Substitutions in a minibinder against the toxin HigB-2

Target, HigB-2: MVIIETSIFTKKIAAILNDDEYRELQTVLVKMPDAGEIIQGSGGIRKIRWGASGRGKRGGARIIYYWATSHNQIFMLFAYAKNERDNLTKEQLSLLREVVVAEFKNER

Starting binder, 71 residues: SEYIRIILDPDNISEEARRVLSPSKIGAIFALAAAAQLPIEKGPSPEVIAEAKAHLKAYFDFRERLRKAAQ

Predicted structure:
């Protein structure tokens, strides 16, 4: 399994999770790449919550990713804290779906 | 565990990344990340919006060139 991320994602996730928390997330996604729920209208983009357990006062981090099943690749796309953002807009979902359809043929 | 981690920097794409990812996939990752970051309702600065749209345009322009080259 290959985990692919941008340097911007790396910087963002380090501001939300410590190294052990992020490593554990990576380990879980490698073993269970479908652990995140599919975001409706995204063409297969997934969302998973991480790092909130035991503290109880924050919603934790939300990680947006895509699992390319035919290539054993996980694309880590974006991370944010619950307080920063509620949901992706319809326009964002449409752009995400358009790229997924254009690039990943097995979506059909 | 048994996984490889690749970090993409738009200013310097490593040889390891190029061995694992086609140019279209590299472009797609930046386009997906841009679309996920674009907070349309909050009205980010014109510069942030322009940069995000440039990534999307570059990806779809690249896809069109690939389509024509395959004819």

The site had two main parts. Binder strand 1 paired with the target's N-terminal stretch, M1 to S7, through backbone hydrogen bonds. Binder helices 2 and 3 covered a largely hydrophobic surface formed by the target's strand residues F75, L77 and F78 and helix residues L95, L96 and V99, with polar contacts to target Q92 and E103.

All structures and binding outcomes here were computed, not measured. Each candidate was made from the baseline, meaning the best design up to that point, and compared with it. Substitutions are always in the binder, and target residues are identified as such.

1. The first candidate was L8Q+D9T+S24Y, and the predicted verdict was a greatly impaired binder. L8 had rested against target I4 while its backbone paired with target E5 and S7. S24 had hydrogen-bonded to target E103, and D9 had only grazed target S7. The variant could not be placed reliably, so its contacts were unknown. A polar glutamine beside a hydrophobic residue, or a bulky tyrosine replacing a small hydrogen-bonding serine, could each have contributed. The starting design remained the baseline.

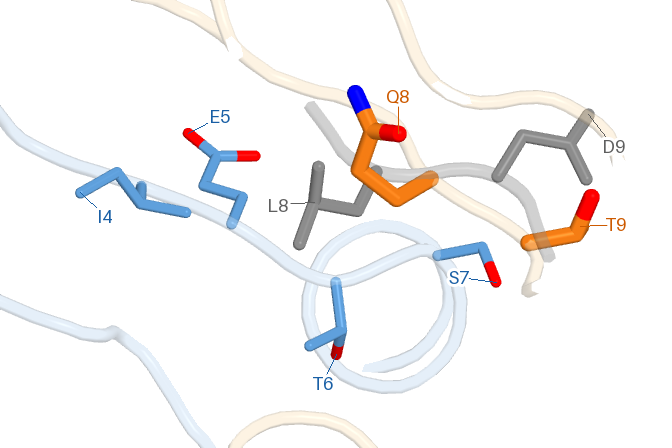
L8Q and D9T beside target I4, E5, T6 and S7, with old side chains in gray, new ones in orange and target residues in blue. Dashes in these pictures mark polar contacts in a single prediction; the text follows the consensus of the predictions, so the two can differ.

2. Engineered into the baseline, R5K+E41I preserved predicted binding. Lysine kept the positive charge and the salt bridge to target E5, and added a hydrogen bond to target Q26. Position 41, previously without a stable contact, now reached target R85, as did I40, while L21 lost target F75. These changes apparently balanced out, and neither substitution was kept.

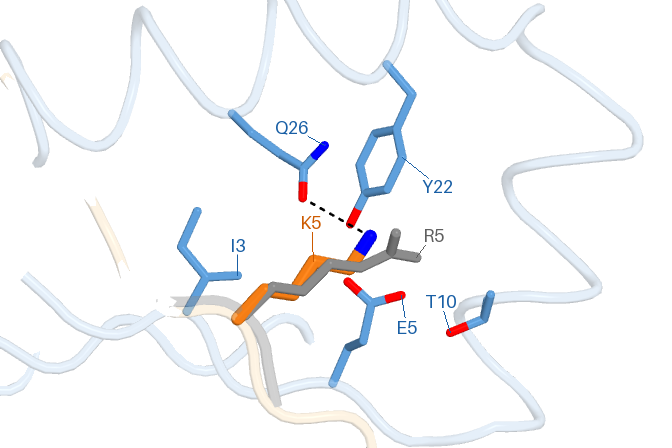
R5K with target I3, E5, T10, Y22 and Q26.

3. R5F+F60A on this target was a probable impairment, as modelled. F5 lay against target I3 and E5 but could not form arginine's salt bridge. A60 gave up the contacts that phenylalanine had made with target E98 and V99. Hydrogen bonds from K25 to target E103 and from R63 to the backbone of target A102 also disappeared. Either substitution could have been responsible, and both were discarded.

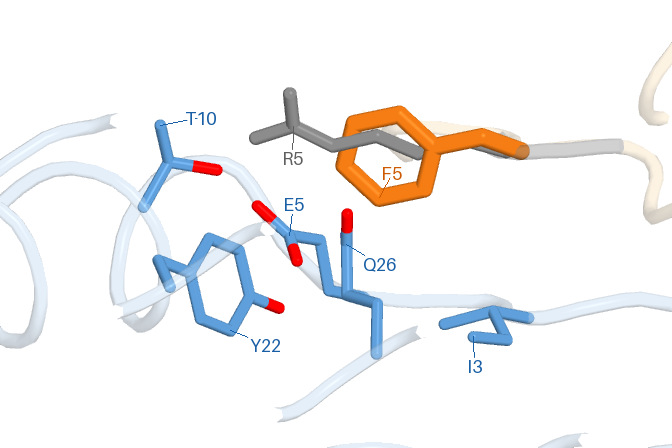
R5F with target I3, E5, T10, Y22 and Q26.

4. With S1Q+P39F, there was reason to expect much stronger binding. Proline had only brushed target Q92, whereas phenylalanine lay across target Q92, L95 and L96. L32 gained target V100 and I40 gained target F78 and Y80, although A35 and A36 lost some contacts. Position 1 stayed peripheral, shifting from a light touch on target T27 to one on target V30 and K31. Covering the target's leucines with an aromatic ring seemed the likelier explanation, but it was not tested alone. Both substitutions entered the baseline.

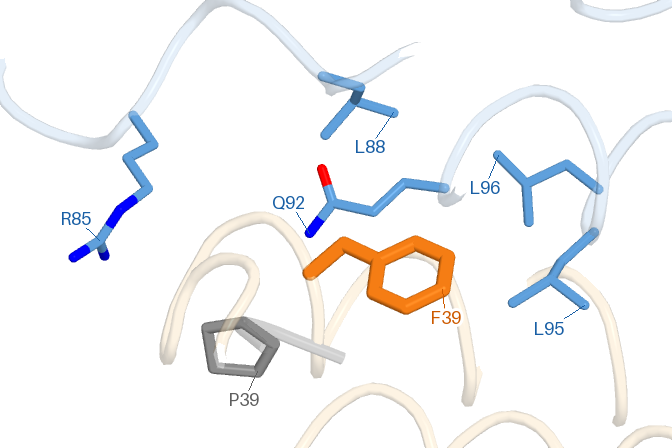
P39F with target R85, L88, Q92, L95 and L96.

5. For I6M+F60Y, the computed effect on binding was neutral. M6 kept isoleucine's backbone pairing and its contact with target V2, and also reached target I4. Y60 stayed against target E98 but exchanged packing with target V99 and A102 for a hydrogen bond to the target's V99 backbone. Elsewhere A33 gained target L77, while F39 lost target L95 and L56 lost target V99. The baseline stood.

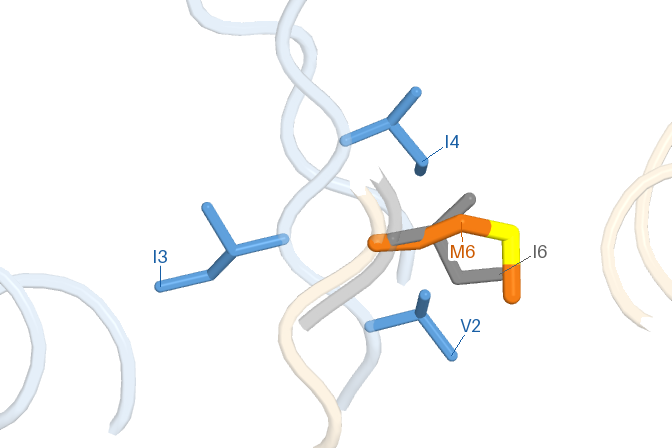
I6M with target V2, I3 and I4.

6. With I29V+A35I+F60M, the binder's predicted hold on the target was essentially unchanged. The smaller V29 still reached target F75, and M60 retained target E98 and A102 but not V99. I35 made fuller contact with target L96 than alanine had, yet F39 lost that same leucine, and I49 and L56 lost target L95. Packing seemed to have been redistributed more than increased, and nothing was carried forward.

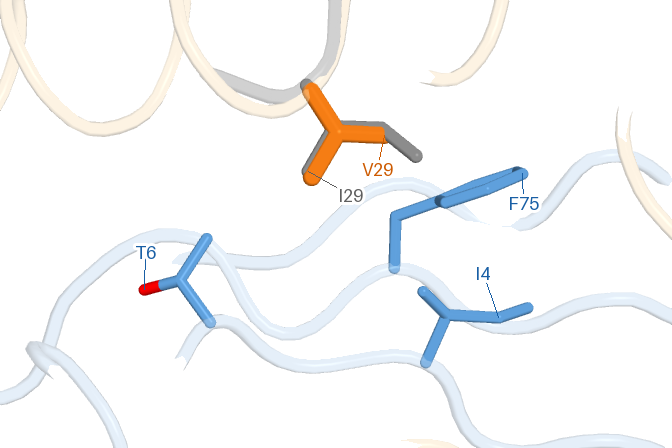
I29V with target I4, T6 and F75.

7. The I4Y+I7Q+A35I candidate was predicted to be an equivalent binder. Y4 lost isoleucine's contact with target V2 but kept the backbone bonds to target M1 and I3. Q7 traded packing against target E5 and S7 for a hydrogen bond to target T10. Once again, I35 gained target L96 as F39 lost it. Strand pairing runs through the backbone, which may explain the tolerance at positions 4 and 7. The baseline was retained.

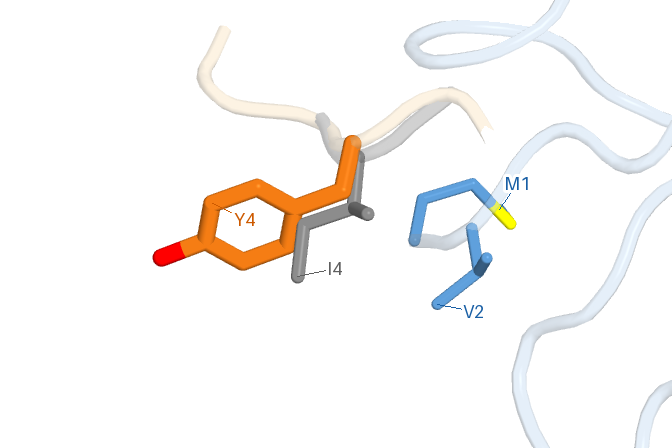
I4Y with target M1 and V2.

8. Introduced into the baseline, L32R+A35L greatly loosened modelled binding. L32 had nestled among target L77, L96, V99 and V100, and arginine kept only V99 from that group. L35 found no stable contact where alanine had skimmed target L96. Hydrogen bonds from V20 to target Q73, and from S24 and K25 to target E103, were lost too. Burying a charge is costly, so R32 plausibly displaced the binder, though L35 may have shared the blame. Both were dropped.

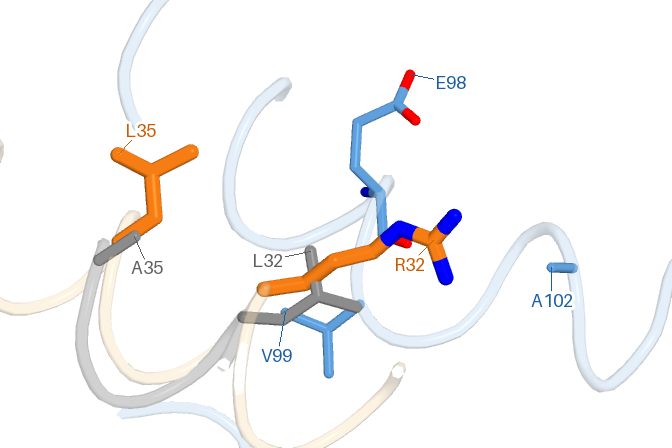
L32R and A35L with target E98, V99 and A102, the old binder superimposed on the new pose.

9. A35M+A36L+P44S came out of the prediction as a probable improvement. Both alanines had made only glancing contact. M35 now lay against target L95 and L96, and L36 reached target I64, L77, F78 and L96, bridging the target's strands and helix. S44 had less contact with target T89 than proline had. L56 shifted from target L95 and V99 to E98, and F60 lost target V99. Better filling of the hydrophobic surface probably outweighed those losses, although no substitution was isolated. All three joined the baseline.

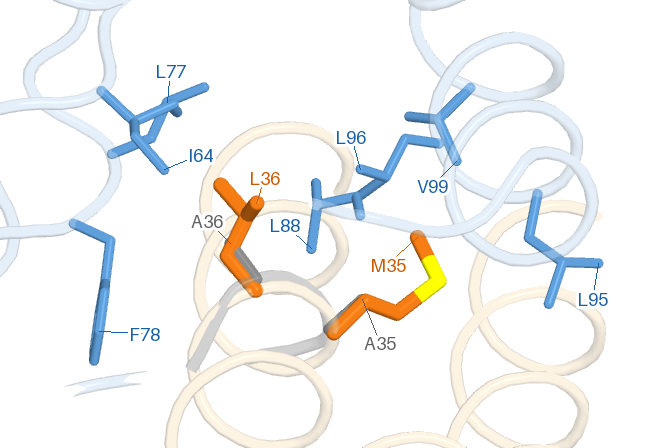
A36L and A35M with target I64, L77, F78, L88, L95, L96 and V99.

10. I4T+V20I gave reason to expect neither stronger nor weaker binding. Threonine, beta-branched like isoleucine and well suited to strands, kept the backbone bonds to target M1 and I3 and the contact with target V2. I20 retained valine's backbone bond to target Q73 and also met target V2, with no evident benefit. Neither was adopted.

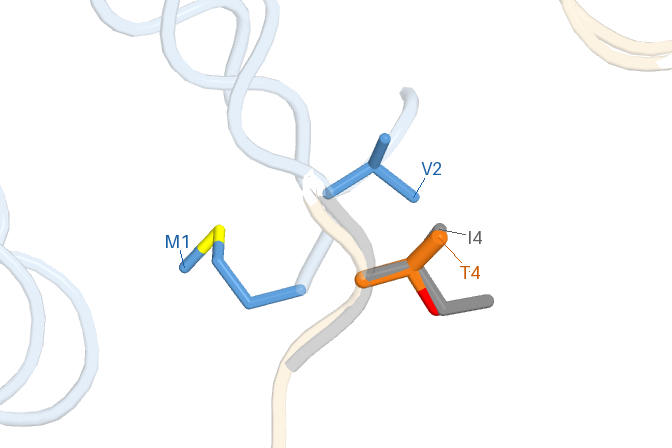
I4T with target M1 and V2.

11. For Q37F+E41L, the predicted effect was strongly unfavorable for binding. Both positions still contacted target F78, but leucine could not replace the salt bridge between E41 and target K12. Backbone hydrogen bonds from K25 to target E103 and from G43 to target Q92 also vanished, despite new packing elsewhere, such as F39 against target L88. The lost salt bridge may have mattered: E41I had been tolerated in candidate 2, but that baseline lacked the bridge. The bulk of F37 was another possible cause. The baseline stayed as it was.

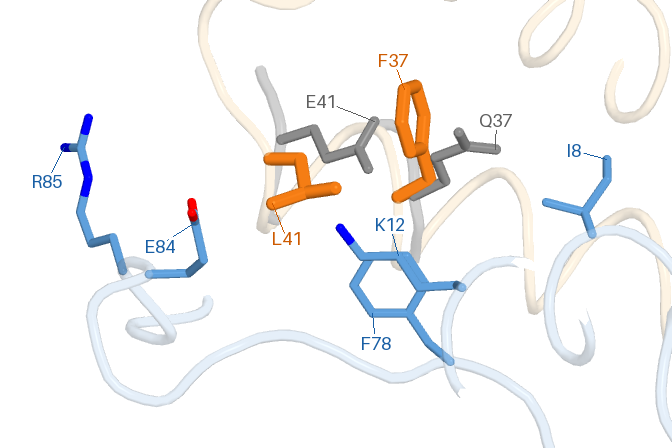
E41L and Q37F with target I8, K12, F78, E84 and R85.

12. With I7V+I40Y+K53R, the modelled grip on the target stayed about the same. V7 preserved the contacts with target E5 and S7. Y40 kept target F78 and Y80 and extended to target I64, R85 and L88. R53 kept target L95 and added a salt bridge to target E91, while Q1 lost target V30. The contacts did not explain why these additions brought no gain, and the candidate was set aside.

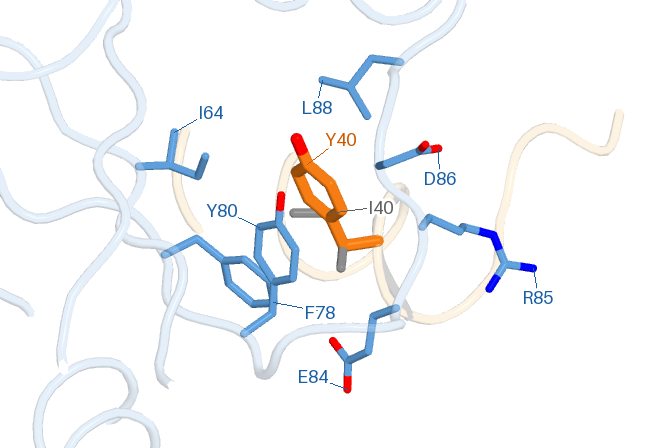
I40Y with target I64, F78, Y80, E84, R85, D86 and L88.

13. For the K42E+F60L candidate, the computed verdict was an equivalent binder. Position 42 only skirted target R85, whichever charge it carried. L60 lost target E98 and kept just a light touch on target A102. This suggested that the ring at 60 was dispensable in this baseline, and cautioned against blaming candidate 3 on F60A alone. Neither substitution was kept.

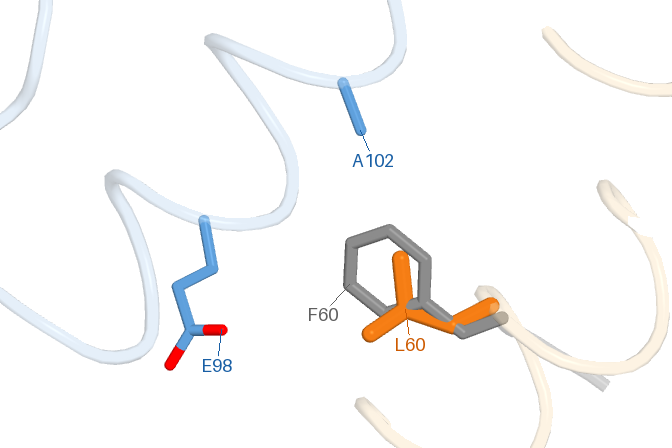
F60L with target E98 and A102.

14. Built into the baseline, Q1K+S22V+A52I loosened predicted binding. Q1 had by now settled against target V30 and K31, whereas lysine made no lasting contact, perhaps because target K31 repelled it. Positions 22 and 52 remained marginal, near target E103 and L95 respectively. I49 lost target E91 and F39 gained target L88. Effects of V22 or I52 on the binder's own shape could not be excluded, and all three were rejected.

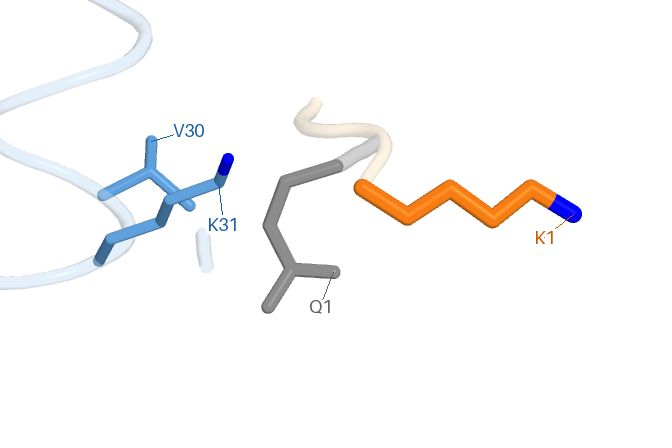
Q1K with target V30 and K31.

15. M35W+G43Q on this target was a probable impairment, and a large one in the prediction. Tryptophan kept methionine's contacts with target L95 and L96 and added V99. Q43 lost glycine's backbone hydrogen bond to target Q92, although S44 formed a bond to that residue. K53 left target L95 for a salt bridge with target E91. These exchanges hardly accounted for so large a drop. The indole may have been too bulky, or the loop may have needed glycine's backbone freedom. The baseline was unchanged.

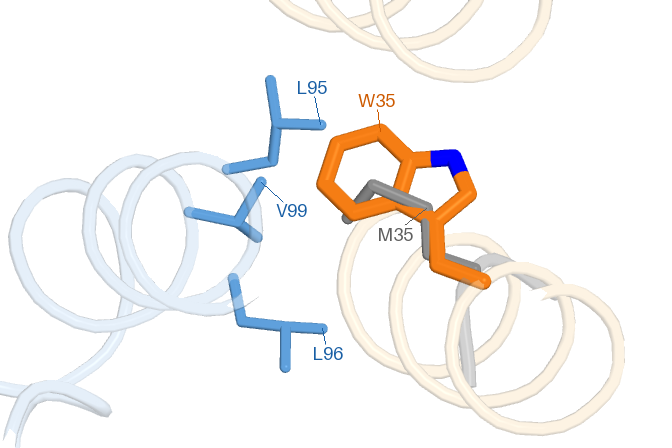
M35W with target L95, L96 and V99.

16. E2D+I29V was expected to make binding neither stronger nor weaker. Position 2 stayed acidic and scarcely reached target V30, while V29 maintained isoleucine's contact with target F75, as in candidate 6. Neither was carried forward.

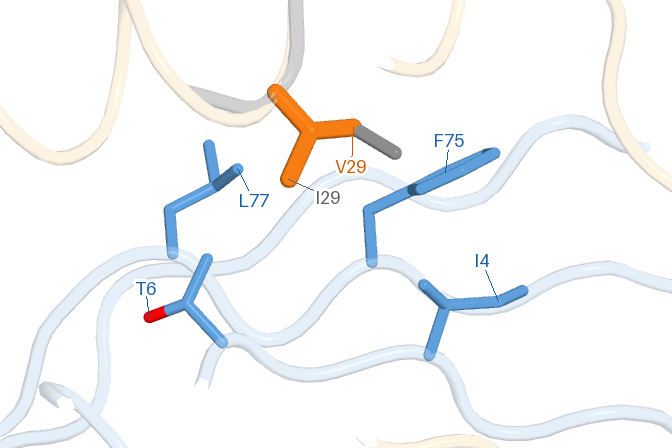
I29V with target I4, T6, F75 and L77.

The best design overall was candidate 9, which differed from the start by S1Q+A35M+A36L+P39F+P44S. It was predicted to bind far better than the starting design, and its interface was modelled with confidence.

Final binder: QEYIRIILDPDNISEEARRVLSPSKIGAIFALAAMLQLFIEKGSSPEVIAEAKAHLKAYFDFRERLRKAAQ

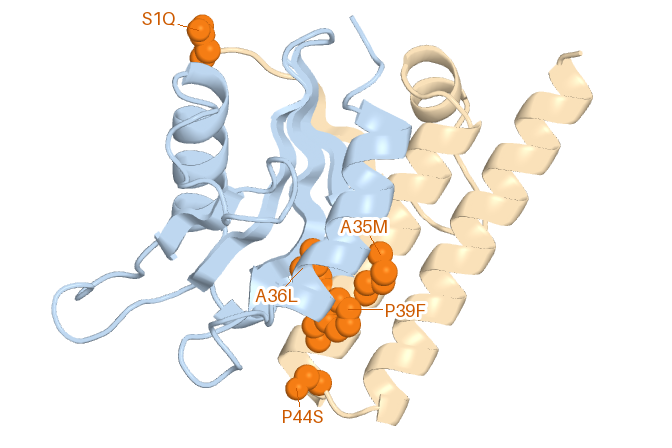
The whole final complex, with the target in pale blue, the binder in pale orange and side chains that differ from the start as orange spheres.

Taken together, the predictions favored a paired strand alongside a well-filled hydrophobic helix face. Binder positions 4, 6 and 8 supplied the backbone pairing, with several side chains tolerated at 4, 6 and 7 and a positive residue at 5 facing target E5. On helix 2, the favored combination was leucine at 32 and 36, methionine at 35 and phenylalanine at 39, gathered around target L96 and reaching target L77, F78 and L95. Polar contacts framed this patch: E41 with target K12, G43 with target Q92, and S24, K25 and Y59 with target E103. Positions 29, 40 and 60 accepted some other hydrophobic or aromatic side chains without a predicted gain.

The predictions disfavored candidates that put a charge at 32, glutamine at 8 with tyrosine at 24, or tryptophan at 35 with loss of G43. They also disfavored those that removed an existing salt bridge at 5 or 41, or placed lysine at position 1 near target K31. Each of these substitutions came with others, so the warnings apply most firmly to the combinations tried.